Target: putative heavy metal transporter from Gluconacetobacter diazotrophicus: MNSRARAIRNGLRHRKDGAMDAITLKIGGMTCDGCASAVQKALERTNGVSTASVSMTPAPRAAVTYDPNLATPATLCTAVQDAGYDVTV

Starting nanobody, numbered sequentially: QVQLQESGGGLVQAGGSLRLSCAAAGRTDSIVAMGWFRQAPGKEREFVGTMSIKYGIPYYADSVKGRFIISRDNAKNTVYLQMNSLKPEDTAVYYCAAWARTPRPYLYDIYWGQGTQVTVSS

A model of the two together, with the target as the first chain:
């Protein structure tokens, strides 16, 4: 039994890529270039993320564009928190 | 495999309140986020809000901030949508969604409920 196939059949999938969403995540505990790279990689490999741009100035944050049919702010924040950093929107 | 069942929809007058529930069953330990979408007649489905299950942090669309509140039960199997200060524009079928982990890191399966109708009369 394939749970992915059933989930797809039960859910509405956007078949048009006309509505990517953008969000800025404020990140705590990110103090070095290595930390920024870890956060960026965690976000980039998250399902539905198109781009992630992590910046340290003026304050640590990530600008993320994502497919709202595959990702949500909650899954993006979970990826950052699982990598070991605090996050708010 | 996750199954979602919405309840709590109905008819309410503008300015009123309504509380939706979404109960998850099946492999609920794999769920990382749950939330709500809605679809009004003739419109595309739109995001309402989501909550991380592990961290309990909600995120809302701008159109509902300050009026709608997402919460969850202690068992983390049910999420609620408290809808306050309802407007006729909130009339829609409301769908529950859940994001569940797969064996591959950062890949989620998405499950949808069947929807519950909310009608706000003026």
């Amino acid at each position: 039994m394939n749970s992915r196939a059933r989930a797809i059949r039960n859910g509405l999938r956007h078949r048009k890529d006309g509505a990517m969403d953008a969000i800025t995540l404020k990140i705590g505990g990110m103090t070095c270039d290595g930390c920024a790279s870890a956060v960026q990689k965690a976000l980039e490999r998250t399902n539905g993320v198109s781009t992630a741009s992590v910046s340290m100035t003026p304050a640590p944050r990530a600008a993320v564009t994502y497919d709202p049919n595959l990702a949500t702010p909650a899954t993006l924040c979970t990826a950052v928190q699982d990598a070991g950093y605090d996050v708010t929107v | 495999q996750v199954q979602l069942q919405e309840s709590g929809g109905g008819l309410v007058q503008a300015g009123g309140s309504l509380r939706l529930s979404c109960a998850a069953a099946g492999r609920t330990d794999s769920i990382v986020a749950m939330g709500w979408f809605r679809q009004a007649p003739g419109k595309e489905r739109e995001f309402v809000g989501t909550m991380s299950i592990k961290y309990g942090i909600p995120y809302y669309a701008d159109s509902v901030k300050g009026r709608f509140i997402i919460s969850r039960d202690n068992a983390k199997n049910t999420v609620y949508l408290q809808m306050n200060s309802l407007k006729p524009e909130d009339t829609a079928v409301y769908y529950c969604a859940a994001w569940a982990r797969t064996p591959r890191p950062y890949l989620y399966d998405i499950y949808w409920g069947q929807g519950t109708q909310v009608t706000v009369s003026s």

All structures and binding outcomes here are computed predictions, not assay results.

## Trial 1

Problem: The binder's CDR3 residues L107 and I110 touch target N47 and L70, respectively. Is L107Q with I110R predicted to bind more strongly, more weakly or the same?

Solution: More strongly, and this becomes the working design. Q107 keeps the N47 contact and hydrogen-bonds to the target's R45 backbone, while R110 bonds to the N69 backbone. These polar links probably outweigh the binder's lost K54 and Y55 bonds to target D82 as the pose shifts.

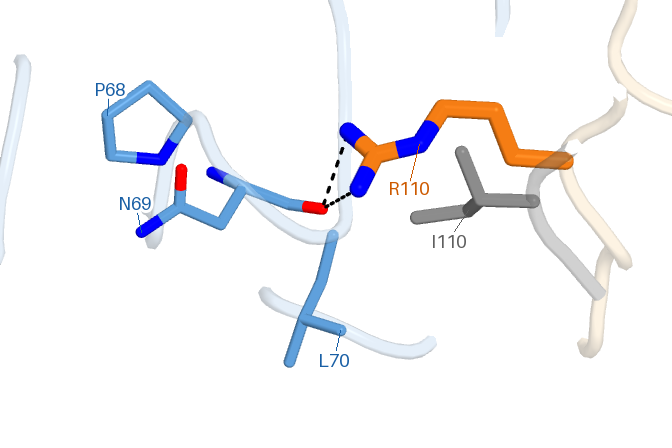
I110R near target P68, N69 and L70, with the old side chain gray, the new one orange and target residues blue. In every panel, a dashed line is a polar contact in that particular model; the discussion ignores those that don't recur across predictions.

## Trial 2

Problem: In CDR3, W99 rests on target T72 and T75, while Y106 covers target A42, R45, T46 and A79. Is W99E with Y106F a predicted downgrade?

Solution: No, essentially a lateral move, and it is not kept. E99 retains T75. F106 trades T46 and a backbone bond to N47 for target D82 and A83, suggesting the tyrosine hydroxyl is dispensable.

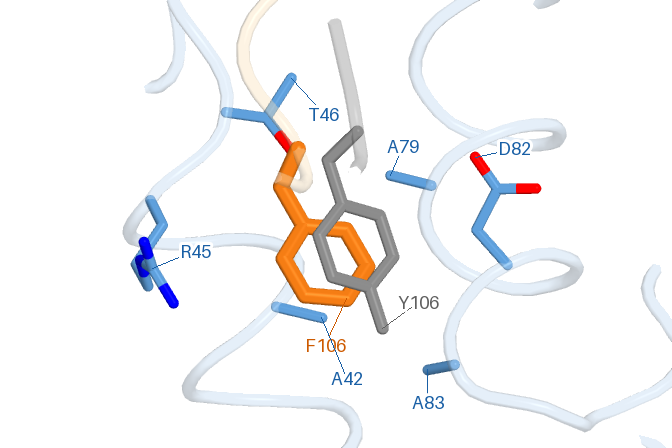
Y106F among target A42, R45, T46, A79, D82 and A83.

## Trial 3

Problem: In CDR2, Y55 touches target Q81, and Y59 lies against target I23, P73 and V89. Is modelled binding tighter, looser or the same with Y55S and Y59E?

Solution: Far looser, with no reliable pose, so both are dropped. Glutamate probably suits that nonpolar patch poorly, though serine may contribute.

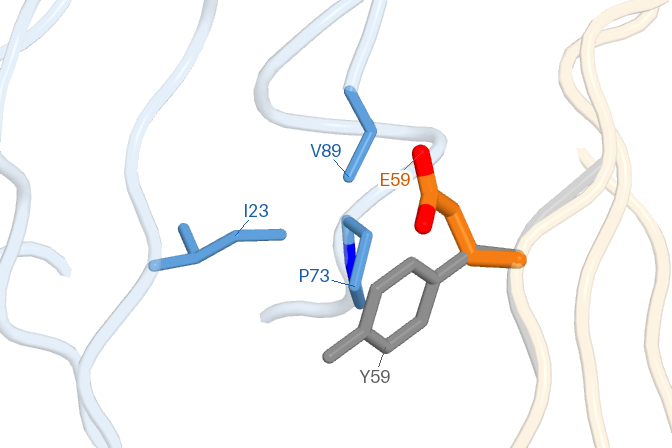
Y59E overlaid on the earlier pose, by target I23, P73 and V89.

## Trial 4

Problem: CDR3's R101 forms a salt bridge with target D82, and Y106 sits against the target's A42–T46 stretch. Does R101E with Y106F compromise predicted recognition?

Solution: Yes, severely; no convincing complex forms, and the pair is discarded. Y106F was tolerated in trial 2, so suspicion falls on E101 repelling D82.

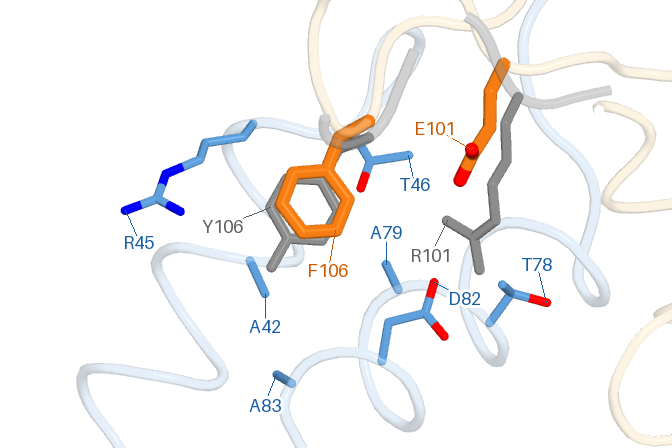
Y106F and R101E near target R45, A79 and D82.

## Trial 5

Problem: In CDR2, T50 hydrogen-bonds to target T72, and Y55 meets target Q81. Any predicted benefit from T50I with Y55E?

Solution: No benefit, no harm, and the working design stands. I50 loses the bond but nestles against T72 and A74, perhaps compensating, while E55 only grazes Q81.

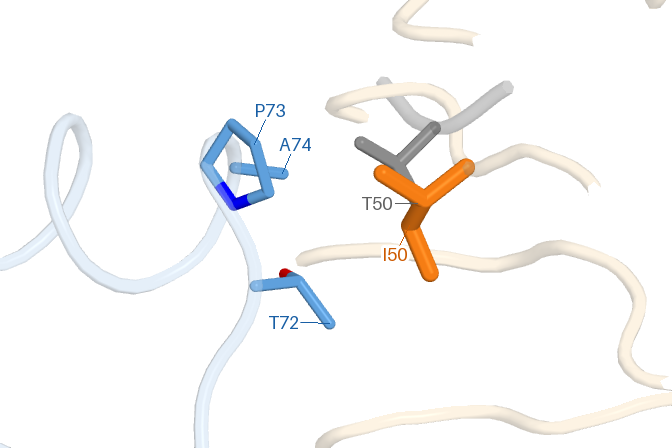
T50I beside target T72, P73 and A74.

## Trial 6

Problem: CDR2's I57 brushes target Q81 and V87. CDR3's Y108 contacts target T46 and T75, and its backbone bonds to N47. Should I57Y with Y108T make a stronger, weaker or unchanged binder?

Solution: A much weaker one is predicted, with no dependable pose, and it is set aside. Threonine probably cannot span the surface the ring covers, though added bulk at 57 could also interfere.

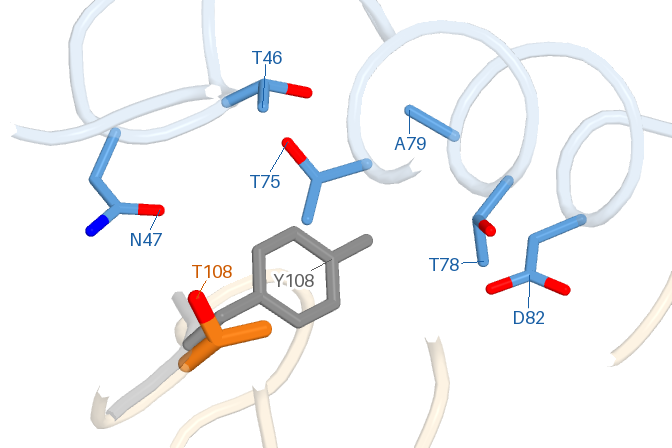
Y108T overlaid on the earlier pose, near target T46, N47 and T75.

## Trial 7

Problem: CDR2's S52 skims target A74 and T78, while Y59 covers target I23, P73 and V89. Does S52N with Y59R count as a downgrade?

Solution: Yes, a large predicted one, leaving no trustworthy pose and nothing to keep. Arginine may suit the nonpolar patch as badly as glutamate, or asparagine may crowd the target helix.

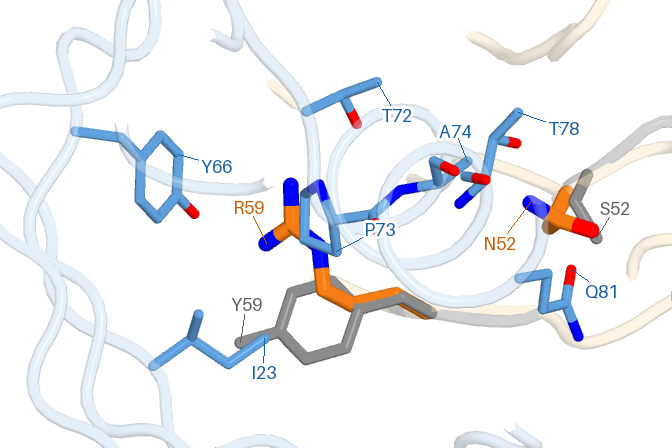
Y59R and S52N overlaid on the earlier pose, near target I23, P73, A74 and T78.

## Trial 8

Problem: CDR2's M51 hardly reaches target A74, and W99 leans on target T72 and T75. What is the verdict on M51Y with W99S: tighter, looser or the same?

Solution: Far looser in the model, with no settled pose, so neither stays. Trial 2 managed without the tryptophan, so perhaps tyrosine distorts CDR2 or serine is too short.

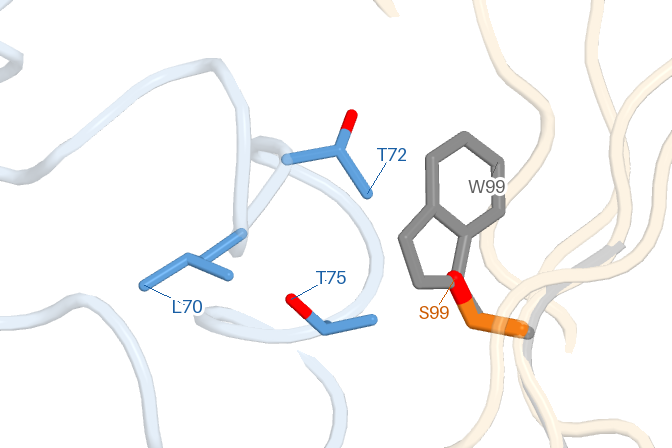
W99S overlaid on the earlier pose, by target L70, T72 and T75.

## Trial 9

Problem: The binder's Y55 touches target Q81, and its Y108 spans target T46 and T75. Is predicted recognition compromised by Y55E with Y108L?

Solution: Yes, badly; the pose becomes uncertain and the pair is rejected. Y55E was tolerated in trial 5, which suggests that leucine, although hydrophobic, cannot replace the flat ring at 108.

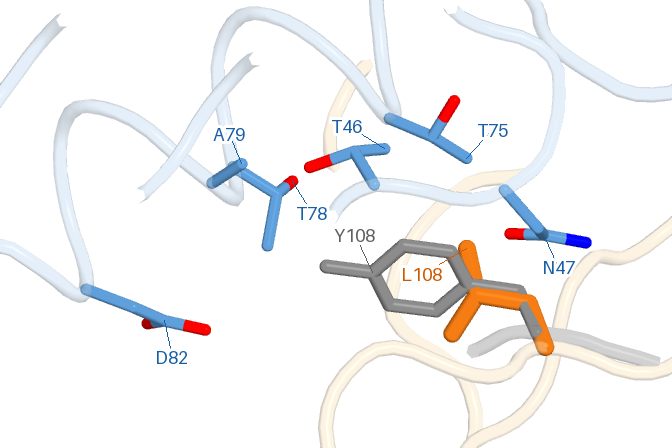
Y108L overlaid on the earlier pose, near target T46, N47 and T75.

## Trial 10

Problem: The binder's S52 lightly touches target A74 and T78, and its Y55 rests on target Q81. Any gain from S52G with Y55D?

Solution: None. The pair is a major predicted liability, lacks a reliable pose and is dropped. Glycine may loosen CDR2, while aspartate brings negative charge near target D82.

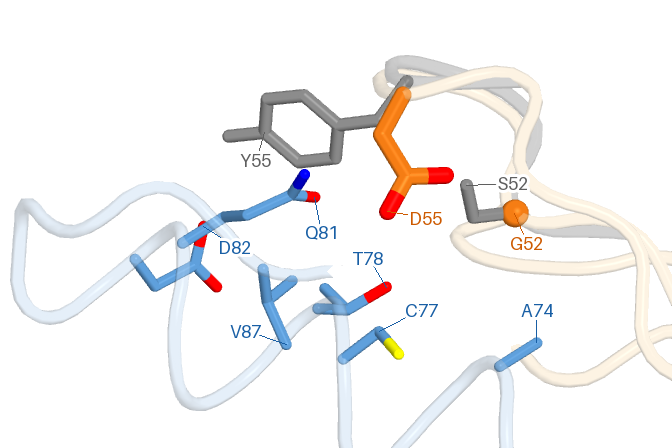
Y55D and S52G overlaid on the earlier pose, near target A74, T78, Q81 and D82.

## Trial 11

Problem: The binder's Q107 bonds to the target's R45 backbone, and its Y108 lies on target T46 and T75. Where does Q107V with Y108N fall: stronger, weaker or no change?

Solution: Weaker, by prediction, so it is not adopted. Both still contact target N47, but V107 loses the R45 bond and N108 loses the ring's packing. Those losses apparently outweigh the restored bonds from binder K54 and Y55 to target D82.

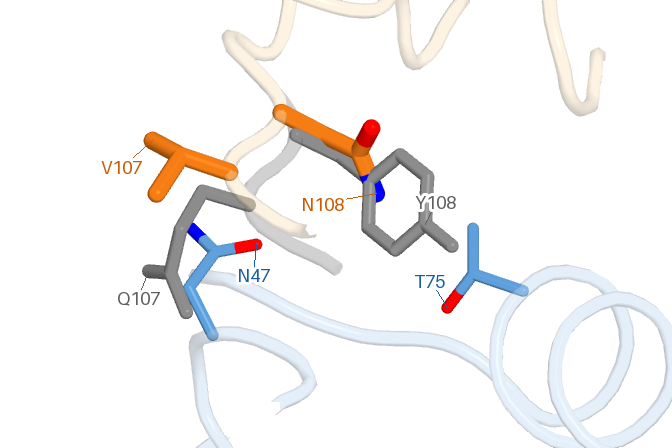
Y108N and Q107V by target N47 and T75, with the old binder overlaid on the new pose.

## Trial 12

Problem: The binder's R101 pairs with target D82, and its Y106 covers target A42, R45, T46 and A79. Should R101N with Y106S be considered a downgrade?

Solution: Yes, a steep predicted one with no credible pose, and the working design stands. Removing both the charge pair and a broad aromatic contact likely leaves CDR3 too little grip.

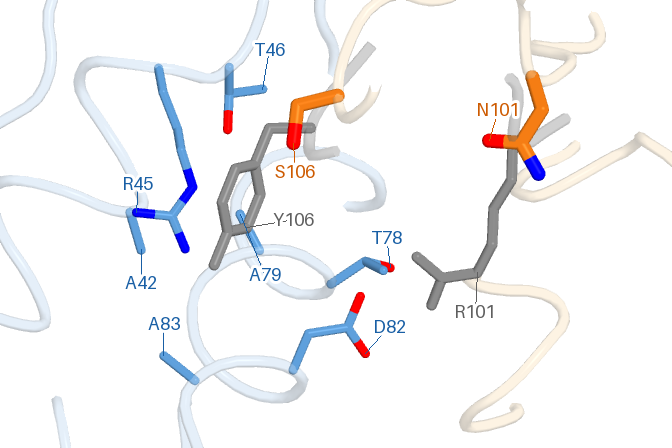
Y106S and R101N near target R45, T46, A79 and D82.

## Trial 13

Problem: The binder's S52 grazes target A74 and T78, and its R101 bridges to target D82. Do S52G and R101G tighten, loosen or preserve modelled binding?

Solution: They loosen it and are discarded. G52 still brushes A74, G101 makes no lasting contact, and binder V32 leaves target T78. The salt bridge seems helpful, though a pose survives without it.

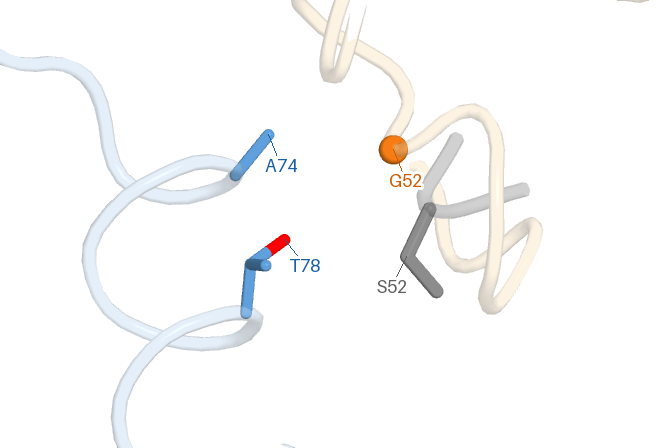
S52G beside target A74 and T78.

## Trial 14

Problem: In CDR3, P105 just reaches target R45, while Y108 contacts target T46 and T75. Does recognition suffer with P105A and Y108Q?

Solution: Yes, greatly in the prediction, which finds no firm pose; neither is kept. Losing the ring is again a plausible cause, and losing proline may also relax the loop.

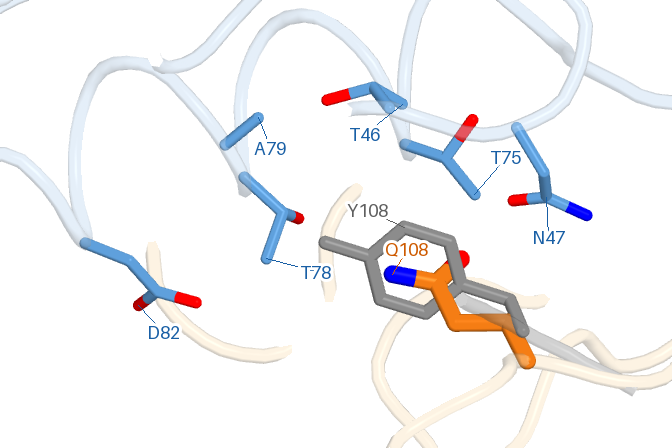
Y108Q overlaid on the earlier pose, near target T46, N47 and T75.

## Trial 15

Problem: The binder's S52 lies near target A74 and T78, and its Y55 against target Q81. Is there any advantage in S52D with Y55L?

Solution: None. Predicted binding falls sharply, no clear pose emerges, and both are dropped. Aspartate may be costly to bury against the helix, but leucine's share is unknown.

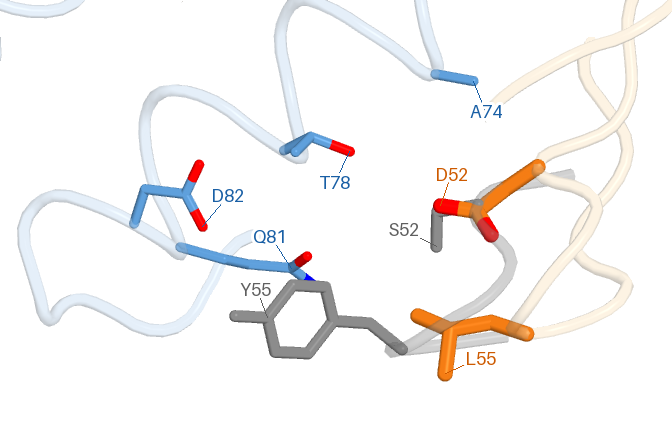
S52D and Y55L near target A74, T78, Q81 and D82.

## Trial 16

Problem: CDR1's V32 touches target T78, and CDR3's Y106 sits on target A42, R45, T46 and A79. Does V32F with Y106L give a stronger, weaker or equal binder?

Solution: A far weaker one in the model, without a reliable pose, so it is rejected. Position 106 may need a ring, or F32 may be too bulky.

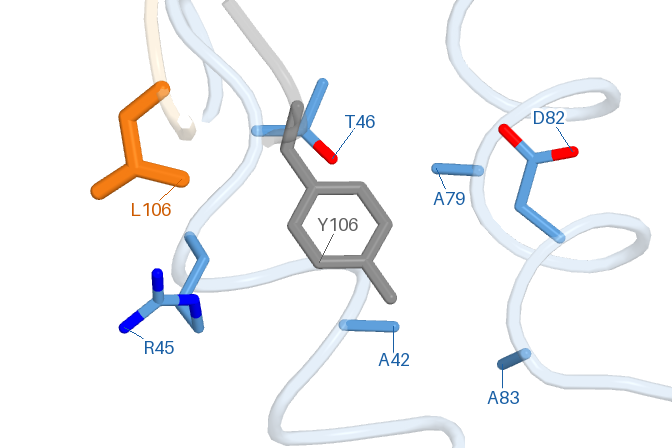
Y106L overlaid on the earlier pose, among target A42, R45, T46 and A79.

## Trial 17

Problem: The binder's S52 skims target A74 and T78, and its Y108 rests on target T46 and T75. Is S52N with Y108Q a step down?

Solution: Yes, a big predicted one, with no convincing pose, and it is set aside. Each swap has fared poorly with another partner, so either could be responsible.

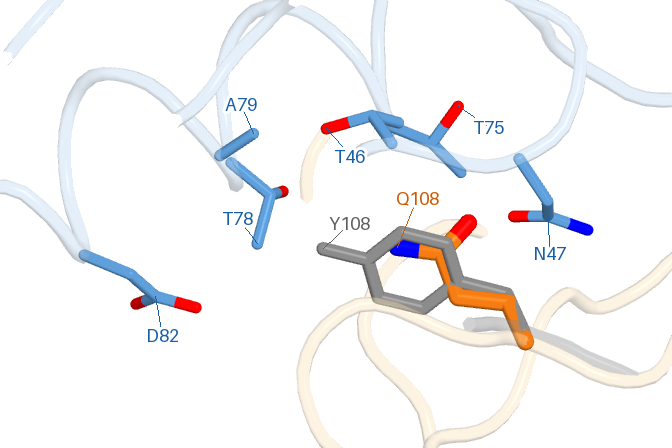
Y108Q overlaid on the earlier pose, beside target T46, N47 and T75.

## Trial 18

Problem: The binder's Y55 touches target Q81, and its W99 touches target T72 and T75. Tighter, looser or the same with Y55R and W99E?

Solution: Tighter, as computed, and this becomes the working design. R55 keeps Q81 and E99 keeps T75, while binder Y106 shifts toward target D82 and A83. The contacts do not clearly explain the gain, though arginine may suit the acidic surroundings.

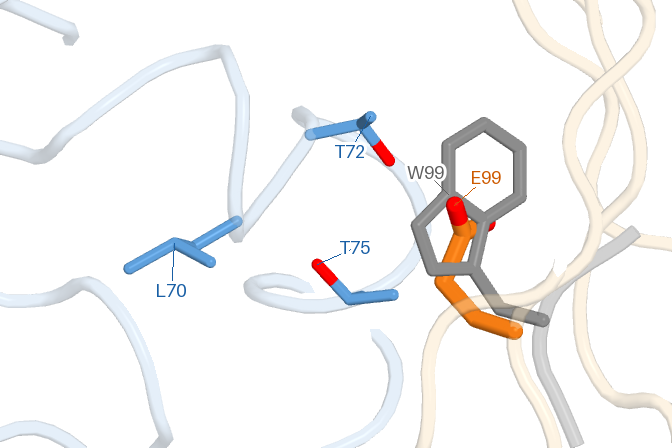
W99E near target L70, T72 and T75.

## Trial 19

Problem: The binder's Y59 now lies on target P73, A74 and V89, while CDR3's D109 has no lasting target contact. Does Y59W with D109N compromise recognition?

Solution: No, predicted recognition improves, and both swaps are kept. W59 spreads across target I23, L25, P73, A74 and C77, and binder R55 gains a salt bridge to target D86. The larger ring likely fills the nonpolar patch better, although N109, still out of contact, could help by removing a charge.

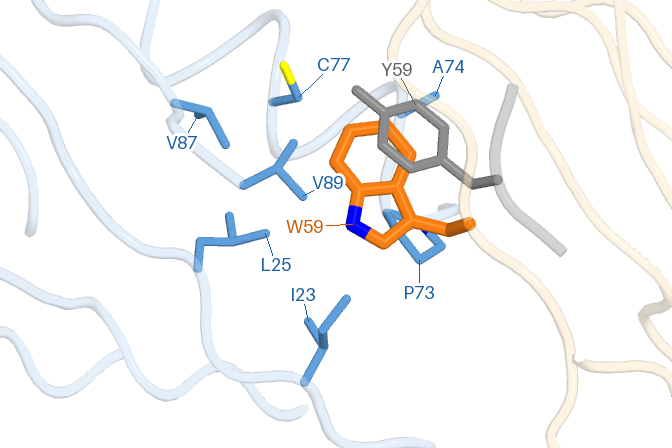
Y59W against target I23, L25, P73, A74 and C77.

## What the target wants

The best design carries Y55R, Y59W, W99E, L107Q, D109N and I110R, and is predicted to bind far better than the start.

Its sequence: QVQLQESGGGLVQAGGSLRLSCAAAGRTDSIVAMGWFRQAPGKEREFVGTMSIKRGIPWYADSVKGRFIISRDNAKNTVYLQMNSLKPEDTAVYYCAAEARTPRPYQYNRYWGQGTQVTVSS

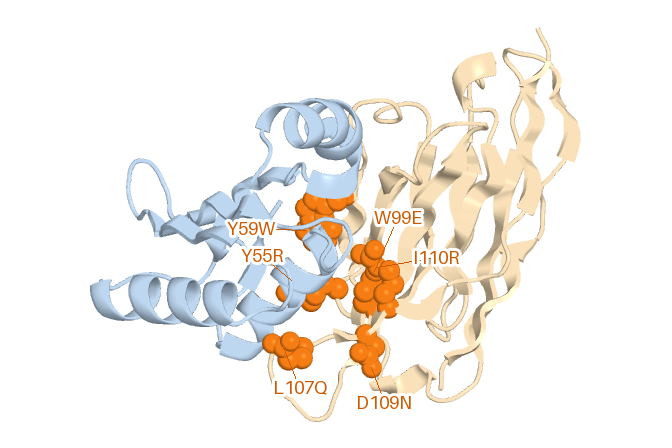
The final complex, with the target pale blue, the binder pale orange and changed side chains as orange spheres.

The predictions favor aromatic rings at three binder positions: tryptophan at 59 for the target's nonpolar patch around I23, L25 and P73, tyrosine or phenylalanine at 106 against A42, R45 and A79, and tyrosine at 108 across T46 and T75. Around these, they favor arginines at 55 and 101 facing target D86 and D82, and hydrogen-bond donors at 107 and 110 reaching the target backbone at R45 and P68–N69. Binder position 99 accepts glutamate in place of tryptophan.

They disfavor charge at binder position 59, nonaromatic residues at 106 or 108, and losing the arginine at 101. Serine is also best left at 52, where every variant fared worse. Because all swaps came in pairs, these single-position preferences remain inferences.